# Nanobody substitutions against Idiomarina purine nucleoside phosphorylase

Target, purine nucleoside phosphorylase from Idiomarina: MNVSSQHDGIIVPDWELPPNVHAAVTARAFGNLAVHVGDDPAAVLLRRRQLQRSLKLPAAITWLQQQHTNRVLRWPFKSAVGDAAYSDRPQSVCAVLTADCLPILCCSDDGKEIAAVHAGWRGLADGVLQNALASFKTPAANIRIWIGPSIGASAFEVGDDVRDAFVARHSSNAEYFLFHSGKWLADLASIAAAECLRAGVKNITKSDECTVGNNTNWYSWRKEKAAARFASIIWRN

Starting nanobody, numbered sequentially along the chain: EVQLVESGGGLVQTGDSLRLSCAASGSISRIEGMAWFRQAPGKQRELVARVSLDGSTYYADFAKVRFTISRDTAKQTVYLQMSSLRPEDTAVYYCAVQGPSRIYWGQGTQVTVSS

The two are predicted to dock like this:
């Protein structure tokens, strides 16, 4: 599974999971999975079916209509308008699509609860990750978090408004902004990790991959101005 | 793992000079920039100076005349030369290193300027 996934454009995160919980990330080589971005819808739907078959998913993915909100949907859901999915049900699948925004996968240590979170700066500042963690019945100390490929500090140039929003949320967030030529370079993944730590999460893994710097492997809206997306998926039996 | 080792802080008098240094070690695949920040008691951490990979520099207004940032790329070390120090320069000075995906921070070094 792991080695052949690189040839198919499907990568297994370097992240320890309970035996009944699994995760995967698609790379650029797999192709775009977003329907709302000007790609051929038939090709996207075919790639989505291929993904589900290749992973032998226990249920079809209900893809989110992501709008940079703080809304967490409880699986199974009919209305897909939201930026995170949470499940405490067996045979369930949670997935998010990103190109620069944070894809965050969450799992309880006992393998009974999972979540996938799409967090751009606005959703993160509005509490999408806090809301996803709050959905868990398991205490934060027994939740494990994976933060996937996203726009890195070398490339995520933002204005004072973004920095002020995070500093207003928690003053210690100032340390994740490096001043650069009248603007700020933001370490968004570390802001998310710090929020998890403040919530009591002890087990946090970051991919430490920049979508702009490694654009060969990962779609980036900032670099390409194109809206292709890759998926980060967590499921359980 | 990346480690930043700051040195050169201390107690000095108004008008003195001081040179801070910060050495970066560990597995940083590429350093995109290095910077010094400072934090006085009760205040937010603020930029002092930054040097980019291409050697270009930026200084906060209070630092433009009195402070100089430089780096030694071979040693992965950044320096802050501070001249004509004033009591308002009293702060913990932090080294920051910009990697491709994240920012790394040192533990800080205290600079205290007595009147």
């Amino acid at each position: 599974m792991n080695v052949s996934s690189q040839h198919d454009g499907i990568i297994v995160p370097d992240w320890e999971l309970p035996p009944n919980v699994h995760a995967a990330v698609t790379a650029r080589a797999f192709g775009n999975l977003a329907v709302h971005v000007g790609d051929d819808p038939a090709a996207v739907l075919l790639r989505r079916r291929q993904l589900q078959r290749s992973l032998k998913l226990p249920a079809a993915i209900t893809w989110l209509q992501q709008q940079h909100t703080n809304r967490v949907l409880r699986w199974p859901f009919k209305s897909a308008v939201g930026d995170a999915a949470y499940s405490d049900r067996p045979q369930s699948v949670c997935a998010v699509l990103t190109a620069d925004c944070l894809p965050i996968l969450c799992c309880s240590d006992d393998g009974k609860e999972i979540a996938a979170v799409h967090a751009g700066w606005r959703g993160l500042a509005d509490g999408v990750l806090q809301n996803a963690l709050a959905s868990f019945k398991t205490p934060a100390a027994n939740i494990r978090i994976w933060i996937g490929p996203s726009i890195g500090a070398s490339a995520f140039e933002v204005g004072d408004d973004v920095r002020d929003a995070f500093v207003a949320r928690h003053s210690s967030n100032a340390e994740y902004f490096l001043f650069h030529s009248g603007k700020w370079l933001a370490d968004l993944a570390s802001i998310a990790a710090a929020e998890c730590l403040r919530a009591g999460v002890k087990n946090i893994t970051k991919s430490d991959e920049c979508t702009v710097g490694n654009n060969t492997n990962w779609y980036s809206w900032r670099k390409e101005k194109a809206a292709a997306r890759f998926a980060s998926i967590i499921w359980r039996n | 793992e990346v480690q930043l080792v700051e040195s050169g802080g201390g107690l000095v008098q108004t008008g003195d000079s001081l040179r801070l240094s910060c050495a970066a070690s560990g597995s940083i695949s590429r350093i995109e920039g290095m910077a010094w920040f400072r934090q006085a008691p009760g205040k937010q951490r603020e930029l002092v100076a930054r040097v980019s990979l291409d050697g270009s520099t930026y200084y906060a207004d209070f630092a433009k005349v009195r402070f100089t940032i430089s780096r030694d790329t071979a040693k992965q070390t950044v320096y802050l030369q501070m001249s004509s120090l004033r009591p308002e320069d009293t702060a913990v000075y932090y080294c920051a290193v910009q990697g491709p995906s994240r920012i790394y921070w040192g533990q800080g070094t205290q600079v205290t300027v007595s009147s």

Every structure here, and every gain or loss in binding, was computed rather than measured.

## CDR3 and the target's A153 and D208 loops

The first mutant carried Q98->A in CDR3. The binder's Q98 had hydrogen-bonded to the backbone of target A153 and rested against target L178. Predicted affinity declined from the reference, at this point the starting design. No reliable pose emerged, but alanine cannot make that side-chain bond, which this interface may have needed.

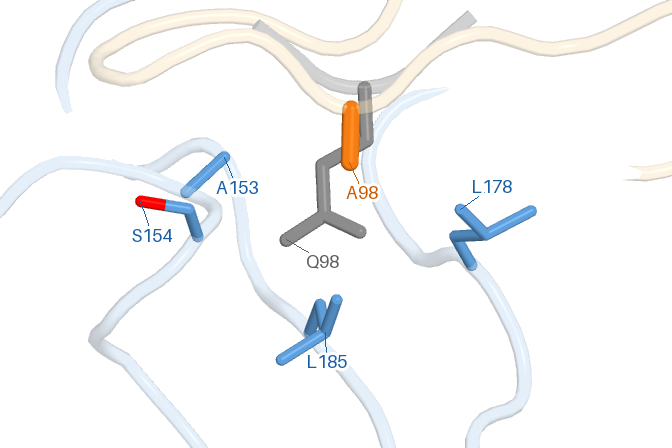
Q98->A beside target A153, S154, L178 and L185, with the old side chain gray, the new one orange and target residues blue. Each close-up shows one of several predicted models, with close polar atoms joined by dashes; the discussion ignores those that don't recur across predictions.

The next mutant combined S52->L + Y58->F + S101->T. In CDR2, S52 had grazed target H180 and Y58 had leaned on target F179. In CDR3, S101 had paired backbone to backbone with target A153, while touching target D208 and hydrogen-bonding to its backbone. The result was predicted to be a far looser binder than the reference. It could not be placed with confidence, and no single substitution could be blamed.

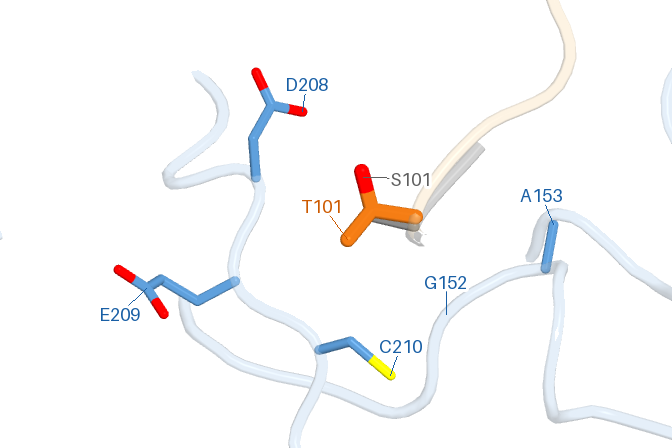
S101->T near target A153, D208, E209 and C210.

R50->Y + R102->H replaced arginines in CDR2 and CDR3. R50 had lain against target L178 and H180, while R102 had formed a salt bridge with target D208 close to the like charge of target K206. This mutant was predicted to grip less firmly than the reference. Its pose was uncertain, so a weakened salt bridge and an ill-fitting tyrosine ring remained only possibilities.

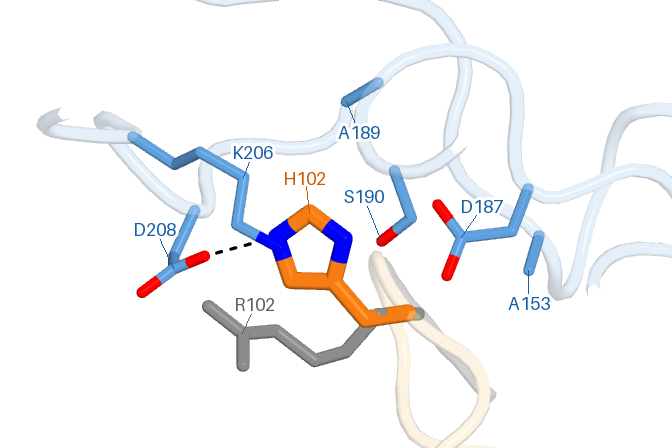
R102->H among target D187, K206 and D208.

Y58->F + G99->L + R102->L altered the tyrosine on target F179, a CDR3 glycine that brushed target S154, and the arginine paired with target D208. Predicted affinity fell far below the reference, and no dependable pose was found. Glycine permits backbone shapes that leucine resists, so CDR3 may have been strained, although the other substitutions could also have contributed.

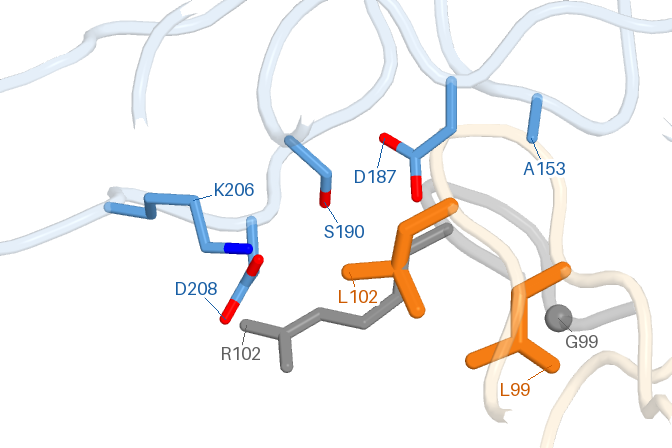
R102->L + G99->L overlaid on the reference pose, near target A153, D187, K206 and D208.

S101->H was evaluated alone, at the serine that met target A153 and D208. The mutant was modelled as a looser binder than the reference. Its placement was unresolved, but a bulky ring probably could not reproduce serine's short hydrogen bond to the target backbone.

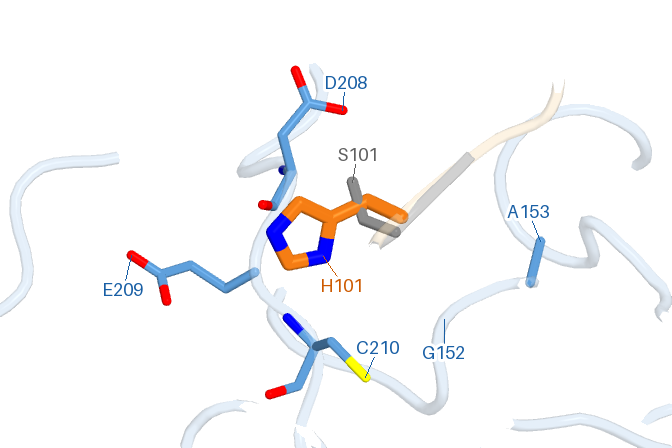
S101->H near target G152, A153, D208 and E209.

## The binder's loops along the L178 strand

G33->A + R50->N + S101->L touched all three CDRs. G33 had made no lasting target contact, R50 had covered target L178 and H180, and S101 had bonded to target A153 and D208. The mutant was predicted to grip more firmly and became the new reference.

The methyl group of A33 now met target L178. N50 lay against target L178 and F179 and hydrogen-bonded to the F179 backbone, a good match between a short amide and an exposed strand. L101 kept the backbone bond to target A153 and touched D208, E209 and C210, but gave up serine's bond to D208.

Elsewhere, the binder's E32 moved from target S154 to a hydrogen bond with H180, and its L47 shifted from target F179 to W184. Its F37 reached target E175, while its Q98 left target L178. A closer fit along the strand may explain the gain, though no substitution was isolated.

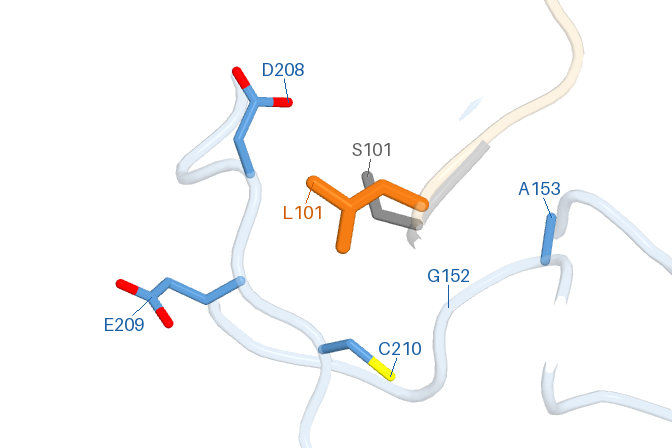
S101->L beside target A153, D208, E209 and C210.

Next came A33->E + I103->V. A33 had sat on target L178, while I103 in CDR3 had nestled against target Y176, F177, L178 and D187, with a backbone hydrogen bond to D187. Predicted affinity dropped steeply from the reference, and the complex could not be modelled reliably. A charge beside the target's leucine, or a shorter side chain in the hydrophobic patch, could have been responsible.

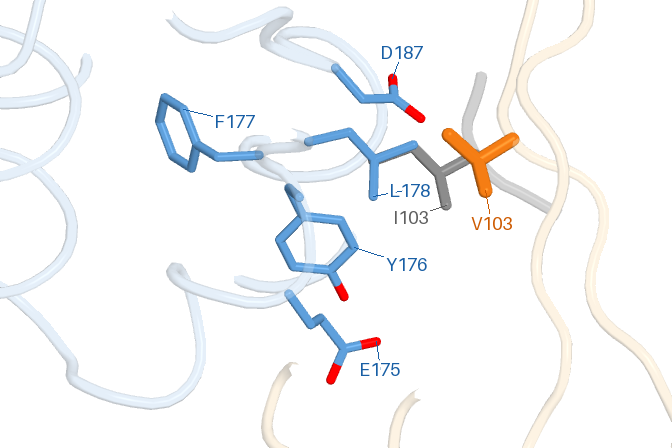
I103->V against target Y176, F177, L178 and D187.

The following mutant was D54->N + V97->F + G99->Q. D54 in CDR2 had hydrogen-bonded to target S181. In CDR3, V97 had only skimmed target L178, and G99 had skimmed target A153 and S154. The modelled result was a much looser binder than the reference, with no trustworthy pose. Asparagine can still hydrogen-bond, so crowding by the larger CDR3 residues seemed the likelier cause.

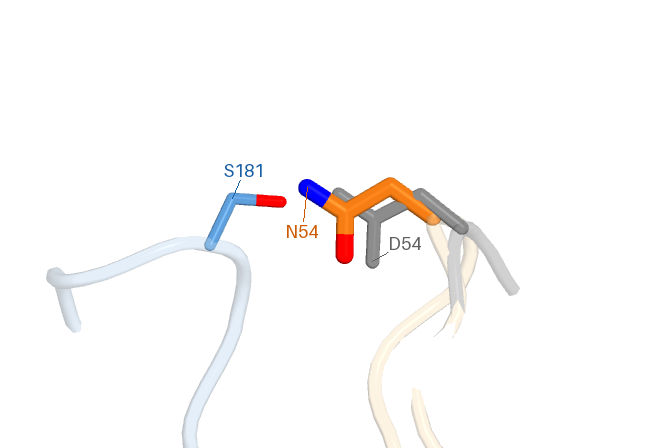
D54->N overlaid on the reference pose, beside target S181.

S52->A + R102->D changed a serine that now touched target H180 and bonded to the F179 backbone, and an arginine lying near target K206. The mutant was expected to grip less firmly than the reference. A52 still met H180 but lost the hydrogen bond. D102 gained a salt bridge with K206, yet sat near the target's acidic D187 and D208, where repulsion may have outweighed that gain. The binder's E32 also lost its bond to H180, and its A33 slipped off target L178.

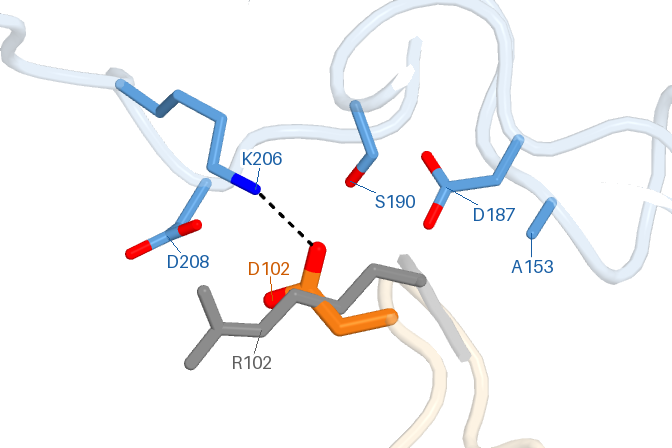
R102->D among target D187, K206 and D208.

N50->S + I103->L altered the asparagine bonded to the target's F179 backbone and the isoleucine seated against target Y176, F177 and L178. Predicted affinity was far below the reference, and the binding mode was left undetermined. Serine may have been too short to reach the strand, or leucine's different branching may have suited the patch poorly.

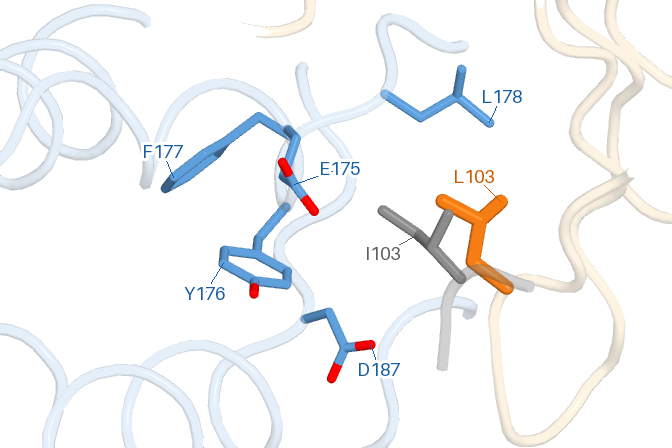
I103->L against target Y176, F177, L178 and D187.

## The CDR3 tip beside K206 and D208

L101->S + R102->L restored the original serine and removed the neighboring charge. L101 had spread across target D208, E209 and C210, and R102 had sat near target K206 with no salt bridge to compensate. The mutant was predicted to be a tighter binder and became the reference.

S101 retained the backbone bond to target A153 and the contact with D208, while L102 settled against target K206 and D208. The binder's Q44 gained a hydrogen bond to target S171, and its I103 lost touch with target F177. Leucine can lie along charged side chains without being repelled, which may have helped. However, R102->L had also appeared in an earlier mutant that fared badly, so any benefit seemed to depend on its surroundings.

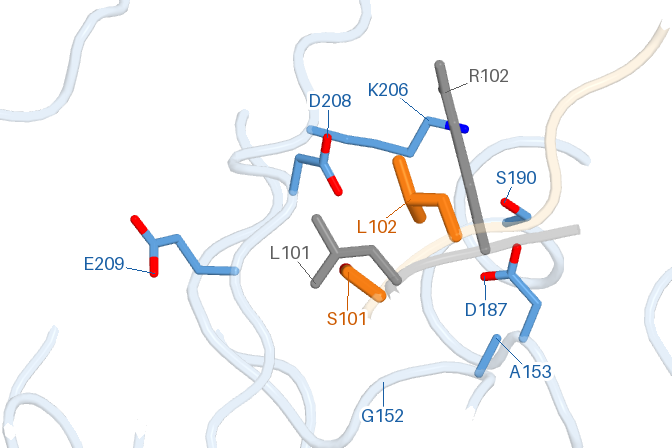
L101->S + R102->L near target A153, D187, K206 and D208.

S101->L was then made alone, replacing the serine that touched target A153 and D208. This mutant was predicted to grip far less firmly than the reference. L101 again reached target E209 and C210, but the binder's L102 lost both K206 and D208, and its Q98 no longer rested on target A153. The adjacent leucines apparently could not both fit. The earlier gain that included S101->L may therefore have come from its companion substitutions, or from having arginine at 102.

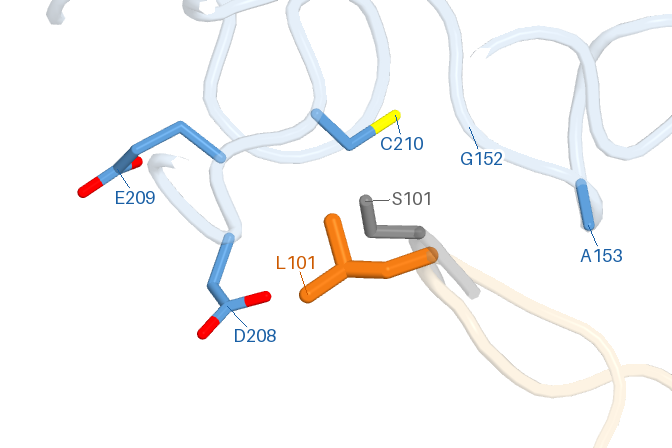
S101->L near target G152, A153, D208, E209 and C210.

## Around the target's S154 and L178

In S52->A + G99->L + I103->F, S52 had rested on target H180, G99 had grazed target S154, and I103 had contacted target Y176, L178 and D187. Predicted affinity declined from the reference. A52 kept H180, L99 made only glancing contact with target A153 and S154, and F103 added target A153 and F177 while keeping the backbone bond to D187. These contacts did not explain the decline, although every mutant that replaced G99 ranked lower.

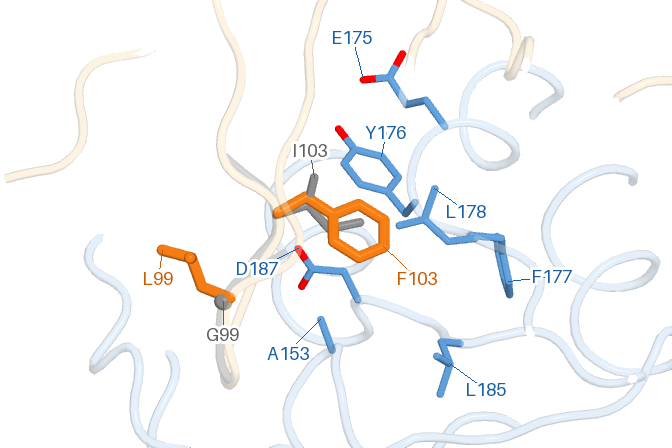
I103->F + G99->L near target A153, Y176, F177, L178 and D187.

Another mutant carried A33->P + D54->I + Y104->K. In this reference, A33 had only brushed target L178, D54 had brushed target H180, and Y104 in CDR3 had hydrogen-bonded to target D208. The result was modelled as a far looser binder. P33 pressed against L178, but I54 made no stable contact and K104 scarcely reached D208 despite its opposite charge. The binder's N50, S52 and S101 also lost their packing on target L178, H180 and D208, respectively, suggesting that the loops had been displaced.

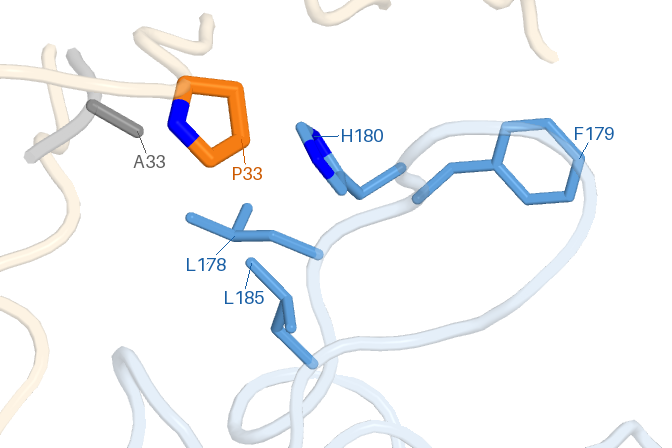
A33->P beside target L178, F179, H180 and L185.

Q98->A was tried again on the current reference, where the glutamine bonded to the backbone of target A153 and lay against A153, S154 and L178. The mutant was predicted to grip more firmly and was carried forward. A98 only lightly touched target S154, L178 and L185. The binder's G99 gained a backbone hydrogen bond to S154, while its P100 lost its backbone-to-backbone bond there.

The smaller residue may have let CDR3 settle differently. The same substitution had hurt the starting design, so the glutamine perhaps became dispensable only once the substitutions at 33, 50 and 102 were in place.

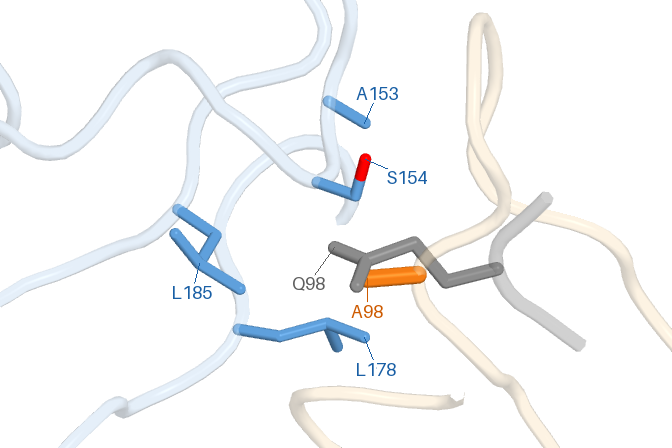
Q98->A beside target A153, S154, L178 and L185.

## What this target wants from a binder

The best design carried G33->A + R50->N + Q98->A + R102->L. It had a confidently modelled interface and was predicted to bind far better than the start.

Final nanobody: EVQLVESGGGLVQTGDSLRLSCAASGSISRIEAMAWFRQAPGKQRELVANVSLDGSTYYADFAKVRFTISRDTAKQTVYLQMSSLRPEDTAVYYCAVAGPSLIYWGQGTQVTVSS

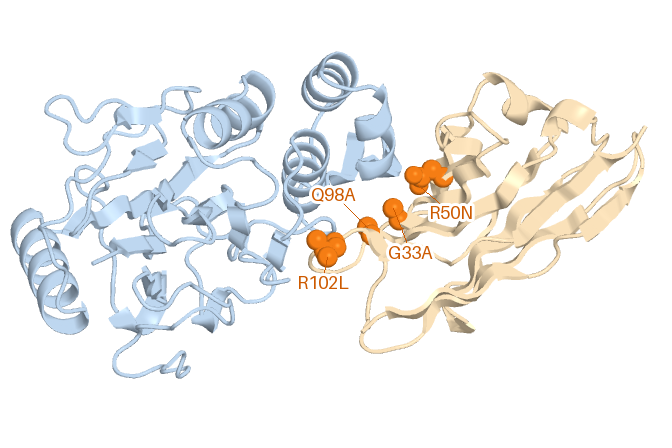
The final complex, with the target pale blue, the binder pale orange and side chains that differ from the start shown as orange spheres.

Along the target's strand from F177 to H180, the predictions favor nonpolar cover for L178, supplied by the binder's A33, F37 and I103, with N50 bonding to the F179 backbone. The binder's L47 and Y58 cover target W184, and its polar E32, S52, D54 and S56 bond around target H180 and S181. In the framework, Q44 bonds to target S171 and R45 forms a salt bridge with target E175.

In CDR3, the predictions favor backbone hydrogen bonds from G99, P100 and S101 to target A153 and S154, and from I103 to target D187. They favor a small serine at 101 beside an uncharged leucine at 102, which lies among target D187, K206 and D208. Alanine at 98 was favored only in the remodelled interface.

The clearest thing to avoid is bulk at binder position 101, especially next to L102. The predictions also argue against replacing G99 or I103 and against acidic residues at 33 or 102, though those substitutions were only ever tried alongside others.